# An antibody against an RNA-binding S4 domain

An arginine stands on a strand in the middle of this site, with small, mostly nonpolar residues nearby and charged loops around them. The target is an RNA-binding S4 domain-containing protein from Hyphomicrobiales, and the binder is an antibody Fv. All structures and binding effects here are computed, not measured.

Target sequence: MPGTPPPPAGAEPARQRLDKWLWFTRVVKTRSLAARLVTEGHVRVNSVRVETASKAVKPGDVVTVALERHVRVLKVLAGGERRGPAPEAQTLYEDLAPRPSPSAGADAESDADEADG

Starting antibody: VH: QVQLQQSGSELVRPGASVKLSCKASGYTFTSQWMHWVKQRPGQGLEWIGTIFPGDGSTYYDEKFKNKATLTVDTSSSTAFMQLSSLTSEDSAVYFCTRELIYGRKFYGFAYWGQGTLVTVSA VL: QAVVTQESALTTSPGETVTLTCRSSTGAITKSNSVNWVQEKPDHFFTGLIGDMNNRVPGVPARFSGSLIGHKAALTITGAQTEDESVYFCALIDDKDRVFGGGTKLTVL

Modelled complex:
Amino acid sequence: MPGTPPPPAGAEPARQRLDKWLWFTRVVKTRSLAARLVTEGHVRVNSVRVETASKAVKPGDVVTVALERHVRVLKVLAGGERRGPAPEAQTLYEDLAPRPSPSAGADAESDADEADG
Amino acid sequence: QVQLQQSGSELVRPGASVKLSCKASGYTFTSQWMHWVKQRPGQGLEWIGTIFPGDGSTYYDEKFKNKATLTVDTSSSTAFMQLSSLTSEDSAVYFCTRELIYGRKFYGFAYWGQGTLVTVSA
Amino acid sequence: QAVVTQESALTTSPGETVTLTCRSSTGAITKSNSVNWVQEKPDHFFTGLIGDMNNRVPGVPARFSGSLIGHKAALTITGAQTEDESVYFCALIDDKDRVFGGGTKLTVL
């Protein structure tokens, strides 16, 4: 069972802080790295650069993340309630620029620009 | 060696439609935004819209959302813009331009096609 | 939608430093805005120079730099060369659209 219940049907679209969303989706390994990506200007929402880590995203937004070796382009499907396992994280977004991954359904965090990068 | 090769000049009648093409090479077509820009003589540049070739998501300037339609064919690495209901105001040179997103940075409109002249003449 | 204003023309000489500016009608340009700079040479030959205020496109000569000066975006050419004679456009990215300035014709004499 998922650890986080889905929002009620018919509710207003949930808004979620961009830094939490990037962390919950496993784009990055830690929330502080997510915040740093945003504040350093590596993230766009709907083609507009965002430098405020608390900026809200909502379903339908398109998030572009410029990483060291990759570009992630994700359509927001939902906000998350926690950083769950990869299958749960993948329910939060549609990957608009999927890359051939090396045979494993690898965690998106393995491609993220983390602290050593 | 990024190249954006645009289709040739078009001479068209008012009321017709035209479909312009922009064939991309030298990079992964599905991983970067493609933009379209209009330039009329003596008028600066006008941004028309953008498309993400990976999924076909589009955003348009309000003035163009009922004029231009952006599409892609990923198998041929080609972006298209269809202009409909042409008038003399649509006579212009139209450019495709590709964003560059690399090394954690956004470089904006880094690479440009050579332009396609569209002339709308009765 | 913002109106983006640039100097219509500037003249410089080889070896001089020249600064082109880009201003928004709706308020100050800040470090939170994305500003792109492009160069147009004769017969519609466009190349990108700068993205996101100050990210120089790979291969663009180091004499080109982008910055924020006061409330305006700026393109500075340090040690202008005769081949820098061109029209330069800025593009300001706002919440909805990309808006180009009217372009600055730079003459290098």
């Amino acid at each position: 069972m998922p650890g986080t219940p889905p929002p009620p049907a018919g509710a207003e679209p949930a808004r979620q802080r961009l830094d939490k969303w990037l962390w919950f989706t496993r784009v990055v390994k830690t929330r502080s790295l997510a915040a740093r990506l945003v504040t350093e200007g590596h993230v766009r929402v709907n083609s507009v650069r965002v430098e405020t880590a608390s900026k809200a995203v909502k379903p339908g937004d398109v998030v572009t993340v410029a990483l060291e070796r990759h570009v992630r382009v994700l359509k927001v499907l939902a906000g998350g309630e926690r950083r769950g396992p990869a299958p749960e994280a993948q329910t939060l977004y549609e990957d608009l620029a999927p890359r051939p991954s090396p045979s494993a359904g690898a965690d998106a965090e393995s491609d993220a620009d983390e602290a050593d990068g | 060696q990024v190249q954006l090769q645009q289709s040739g000049s078009e001479l068209v009648r008012p009321g017709a439609s035209v479909k312009l093409s922009c064939k991309a090479s030298g990079y992964t077509f599905t991983s970067q935004w493609m933009h379209w820009v209009k330039q009329r003589p003596g008028q600066g540049l006008e941004w028309i819209g953008t498309i993400f070739p990976g999924d076909g998501s589009t955003y348009y300037d309000e003035k163009f959302k009922n004029k231009a339609t952006l599409t892609v064919d990923t198998s041929s690495s080609t972006a298209f813009m269809q202009l409909s209901s042409l008038t003399s105001e649509d006579s212009a040179v139209y450019f495709c331009t590709r964003e560059l997103i690399y090394g954690r940075k956004f470089y904006g409109f880094a690479y440009w096609g050579q332009g396609t002249l569209v002339t709308v003449s009765a | 939608q913002a109106v983006v204003t640039q100097e219509s023309a500037l003249t410089t000489s080889p070896g001089e430093t020249v600064t082109l500016t880009c201003r928004s009608s709706t308020g100050a340009i800040t470090k939170s805005n994305s500003v792109n700079w492009v160069q147009e040479k004769p017969d519609h030959f466009f190349t990108g120079l700068i993205g996101d205020m100050n990210n120089r496109v790979p291969g663009v000569p180091a004499r080109f730099s982008g910055s924020l000066i006061g409330h305006k975006a700026a393109l500075t050419i340090t040690g202008a060369q005769t081949e820098d004679e061109s029209v330069y456009f800025c593009a300001l990215i706002d919440d909805k659209d990309r808006v180009f300035g009217g372009g600055t014709k730079l003459t290098v004499l």

H: and L: mark the antibody's heavy and light chains, and unprefixed residues belong to the target. Numbering is sequential along each chain. Each variant is built on and compared with the baseline, the best design so far.

## CDR-H3 and the central strands

What does H:I101R do in CDR-H3? The modelled interface deteriorates. The isoleucine rests against A66 and V71, whereas the arginine variant cannot be placed reliably. A long, charged side chain probably suits this nonpolar patch poorly.

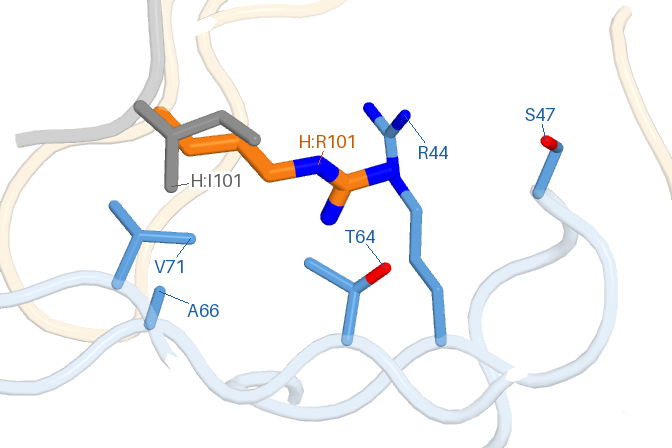
H:I101R overlaid on the baseline pose near R44, A66 and V71, with the old side chain gray, the new one orange and target residues blue. The close-ups each come from a single predicted structure, whose polar contacts are dashed; a bond that most other predictions lack is treated as absent in the text.

How does the charge reversal H:E99K fare? It is predicted to impair binding. The glutamate forms a salt bridge with R44, the central arginine, and with lysine the binding mode becomes uncertain. Replacing attraction with repulsion is the likely cause.

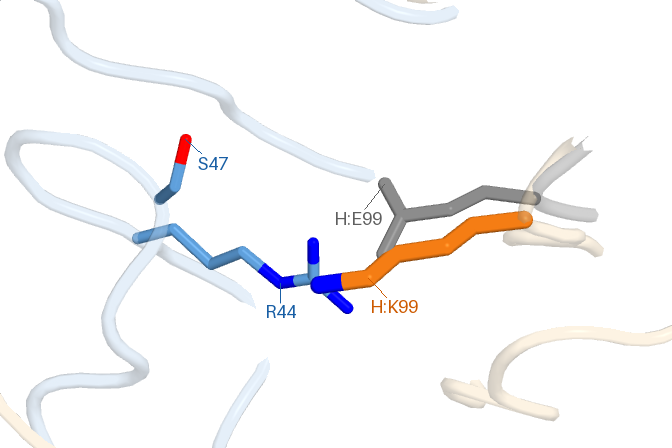
H:E99K overlaid on the baseline pose, with R44 and S47.

## The light-chain edge and neighbouring CDR-H3

Does L:S32G in CDR-L1 make a difference? The modelled interface is essentially unchanged, so the baseline stays. Serine and glycine both merely graze R49 and E51, suggesting that the hydroxyl contributes little at this stage.

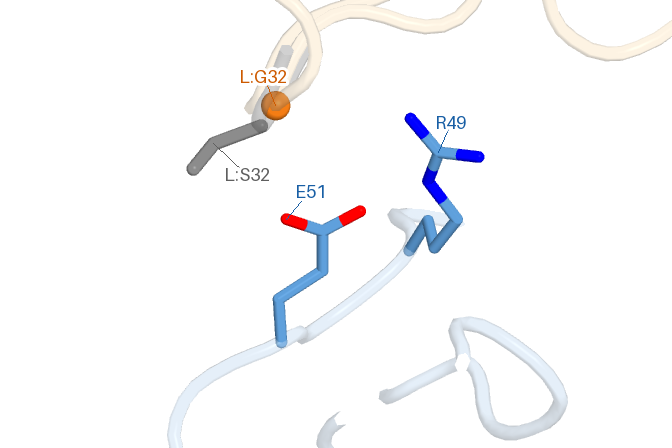
L:S32G beside R49 and E51.

What happens with H:F106M/L:S32N? The modelled interface deteriorates sharply. H:F106 in CDR-H3 lies across H42, V43, R44, T64 and A66, while L:S32 is peripheral. The variant has no dependable pose. Flexible methionine may replace the flat ring poorly, but neither mutation is tested alone.

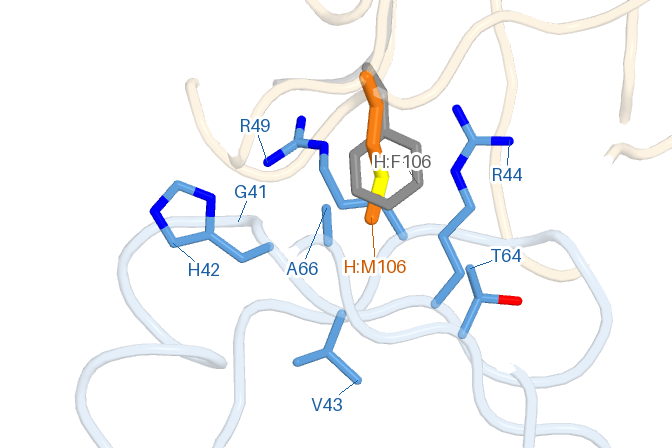
H:F106M among H42, V43, R44, T64 and A66.

And the conservative pair L:K31R/L:I93V? Predicted binding stays about level, and neither is kept. Residue L:31 hydrogen-bonds to R49 through its backbone, which either side chain allows. In CDR-L3, the shorter valine gives up only a faint touch on S47.

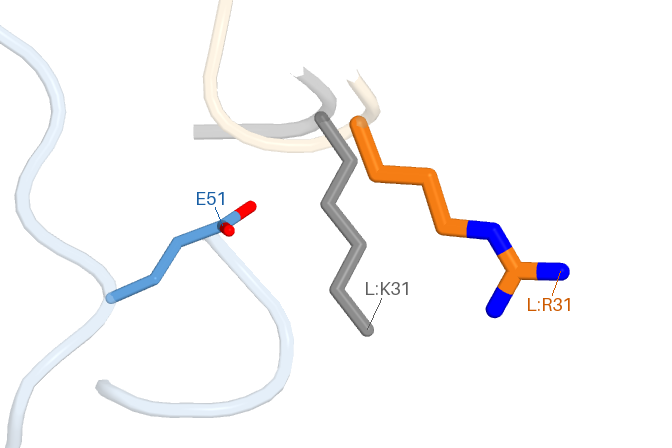
L:K31R with E51.

Does removing a CDR-H3 charge with H:K105V matter? The modelled interface holds steady, and the baseline is retained. Both side chains only brush A66. A salt bridge appears between L:D52 and R44, without an overall gain.

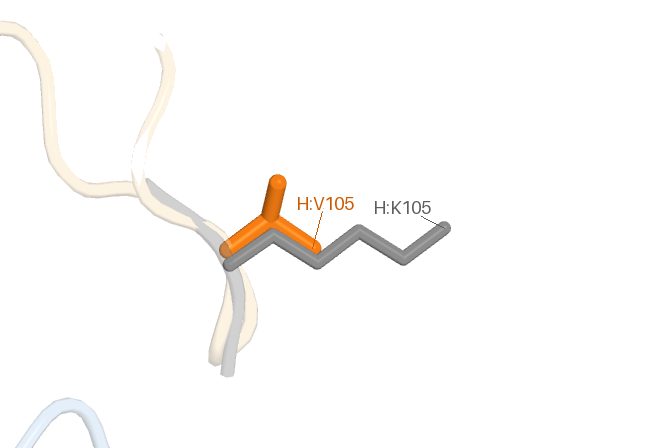
H:K105V, with no target residue close enough to draw.

What comes of H:F106D? It is predicted to improve binding and becomes the baseline. The ring's broad contact gives way to a salt bridge with R44, which plausibly compensates.

Elsewhere, H:W33 meets N46, H:I101 trades A66 for R44, and L:S32 gains a hydrogen bond to E51, while H:R104 loses its backbone hydrogen bond to H42. The benefit may therefore extend beyond the new charge pair.

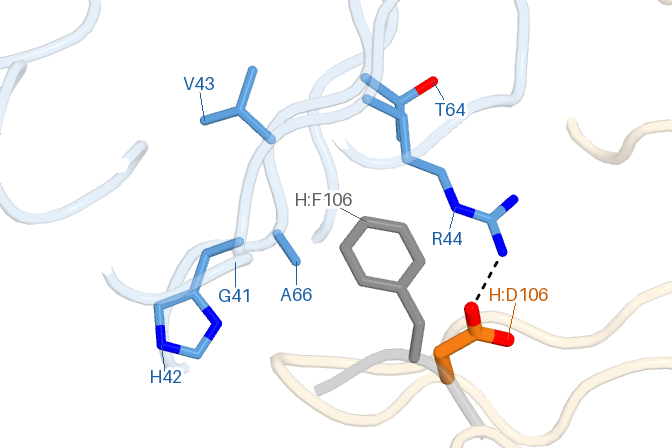
H:F106D with H42, R44, T64 and A66.

## CDR-H1, CDR-H2 and the patch around L96

How does H:F52L/H:Y102S perform? The modelled interface improves greatly, and both mutations join the baseline. In CDR-H2, the phenylalanine lies against V73 and L96, whereas the leucine meets V62. In CDR-H3, the tyrosine only skims V71, and the serine has no lasting contact. H:S31 also comes to rest against A97.

Shedding bulky rings may let the loops settle better, although the gain cannot be assigned to either mutation alone.

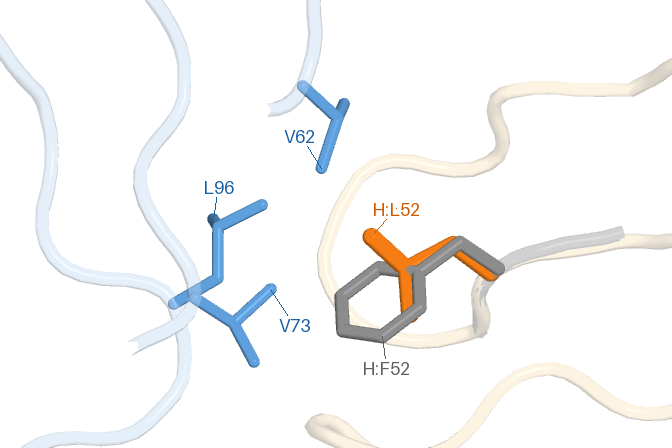
H:F52L with V62, V73 and L96.

What is the effect of H:S31K in CDR-H1? It is predicted to impair binding severely. The small serine sits against A97, but with lysine the model finds no trustworthy arrangement. Length or charge may be hard to accommodate there.

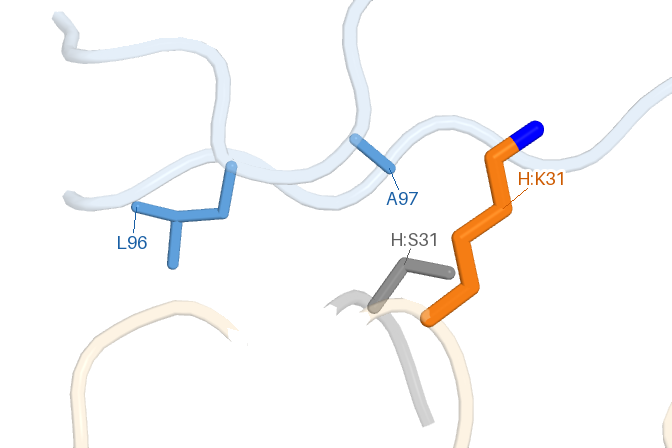
H:S31K near L96 and A97.

## Around the CDR-H3 tip and the rim of the site

Where does H:I101F/H:R104T lead? The modelled interface deteriorates markedly. In the baseline, H:I101 contacts R44 and V71, while H:R104 lies along H42, L67 and E68 and forms a salt bridge with E109. The variant's placement is uncertain. The ring could crowd the strands, and threonine lacks arginine's reach and charge, but these effects are not separated.

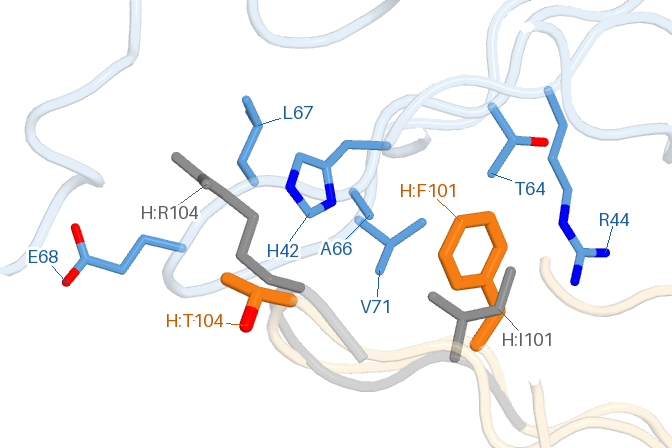
H:I101F/H:R104T overlaid on the baseline pose, with H42, R44, L67, E68 and V71.

Does L:I93L change anything? Predicted binding is much the same, and the mutation is left behind. Neither isomer contacts the target consistently, which fits the neutral result.

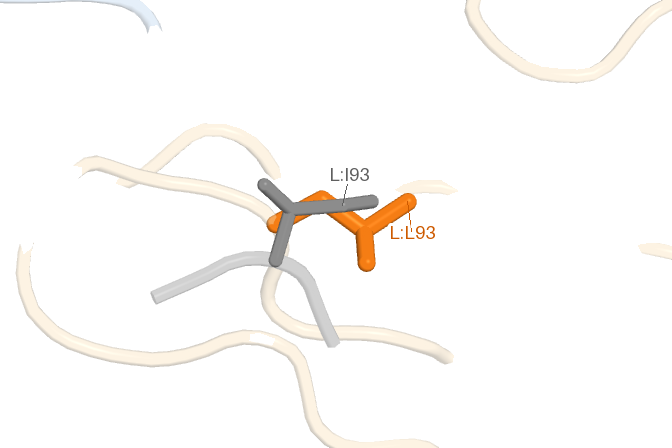
L:I93L, with no target residue within drawing range.

What follows from H:G103E at the tip of CDR-H3? It is predicted to impair binding strongly. Glycine lightly touches A66, L67, E68 and V71, but glutamate keeps only the touches on L67 and E68. The hydrogen bond from L:S32 to E51 also disappears. Added bulk may displace the loop, and E68 may repel the new charge.

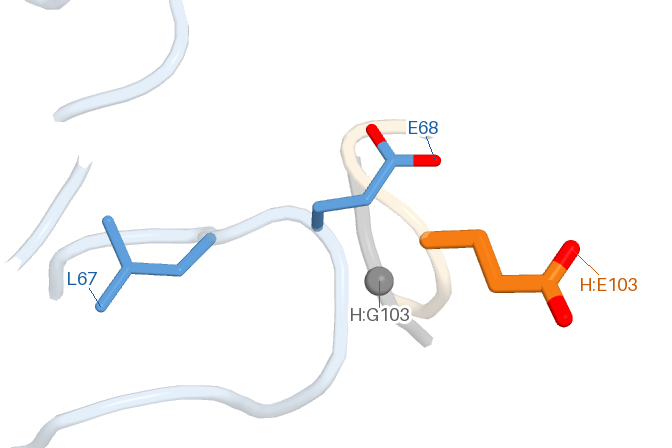
H:G103E beside L67 and E68.

What about H:D55N in CDR-H2? The modelled interface deteriorates substantially. The aspartate lies against K75 and L96 and forms a salt bridge with K75, while the neutral asparagine retains only L96. H:R104 gains a salt bridge with E68, but L:S32 loses its bond to E51. The missing charge probably contributes to the decline.

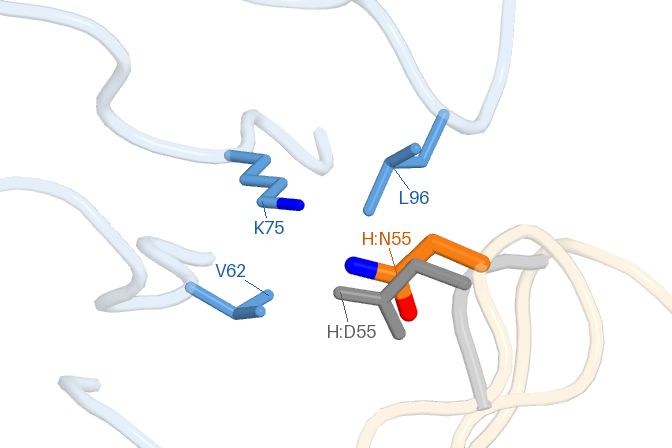
H:D55N with V62, K75 and L96.

How does the smaller CDR-H3 mutation H:G103A compare with the baseline? It is predicted to impair binding, though less than glutamate does. Alanine also loses glycine's light contact with A66 and V71. H:I101 parts from V71, and L:S32 from E51. Since even a methyl group is costly, the loop seems to need glycine's small size or backbone freedom.

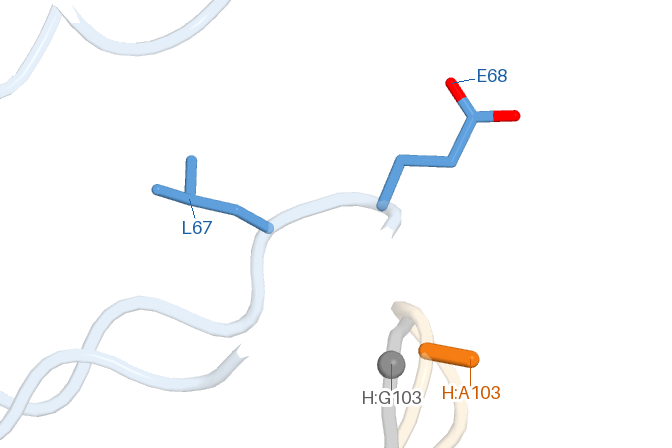
H:G103A next to L67 and E68.

What if the CDR-H2 charge is kept, with H:D55E? The modelled interface deteriorates steeply. Glutamate preserves the contacts with K75 and L96, including the salt bridge, so the contacts do not explain the result. Taken with the asparagine variant, it suggests that both aspartate's charge and its short reach matter.

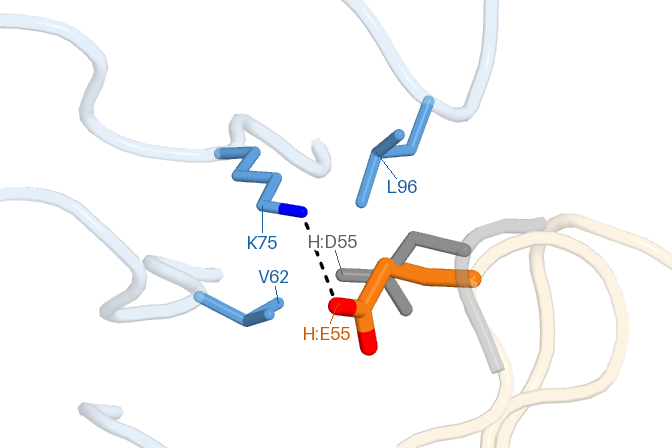
H:D55E with V62, K75 and L96.

What does the reversion H:D106F do now? The modelled interface improves, and phenylalanine is carried forward. Aspartate's salt bridge with R44 is replaced by ring contacts with H42, R44, T64 and A66, while L:D52 takes up a salt bridge with R44. H:I101 and H:R104 gain contact with A66. In exchange, H:I101 leaves R44, and L:S32 and L:N33 lose backbone hydrogen bonds to R49.

The same swap favored aspartate before H:F52L/H:Y102S, so the preference here appears to depend on the surrounding loops.

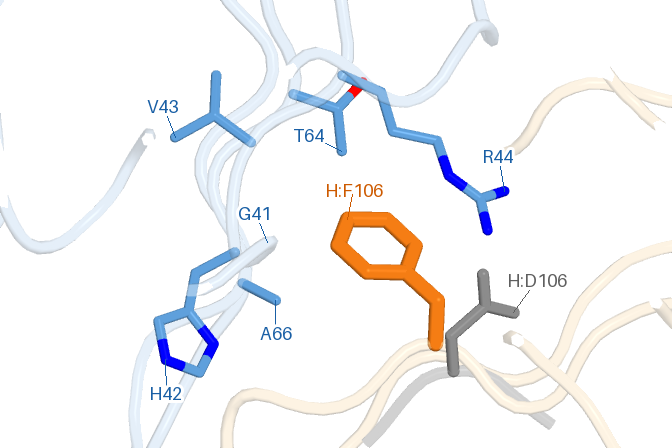
H:D106F with H42, R44, T64 and A66.

## The whole interface

The best design overall differs from the start only by H:F52L/H:Y102S. It is predicted to bind far better, with a confidently modelled interface.

Final antibody: VH: QVQLQQSGSELVRPGASVKLSCKASGYTFTSQWMHWVKQRPGQGLEWIGTILPGDGSTYYDEKFKNKATLTVDTSSSTAFMQLSSLTSEDSAVYFCTRELISGRKFYGFAYWGQGTLVTVSA VL: QAVVTQESALTTSPGETVTLTCRSSTGAITKSNSVNWVQEKPDHFFTGLIGDMNNRVPGVPARFSGSLIGHKAALTITGAQTEDESVYFCALIDDKDRVFGGGTKLTVL

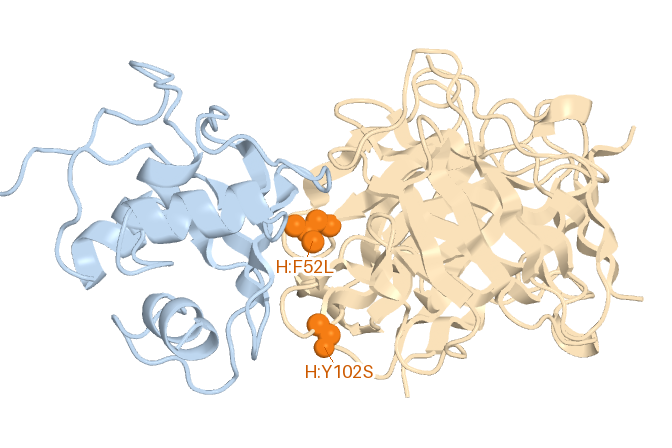
The final complex, with the target pale blue, the antibody pale orange and side chains that differ from the start as orange spheres.

The predictions favor acidic partners for the target's basic residues: H:E99 and L:D52 at R44, L:D52 also at R49, and specifically aspartate at H:55 for K75. Across the strands, they favor aliphatic H:I101 against A66 and V71, and leucine at H:52 against V62, together with serine at H:102. In that setting, H:106 prefers phenylalanine to aspartate.

Small residues suit H:31 and H:103, where serine and glycine beat every replacement tried. The long H:R104 follows H42, L67 and E68, though its salt-bridge partner varies between models and it is never mutated alone. H:W33 and H:Y59 cover N46 but are untested, while L:31, L:93 and H:105 tolerate the mutations tried.

The models argue against positive charge at H:31, H:99 or H:101, adding a side chain at H:103, and neutralizing or lengthening H:D55.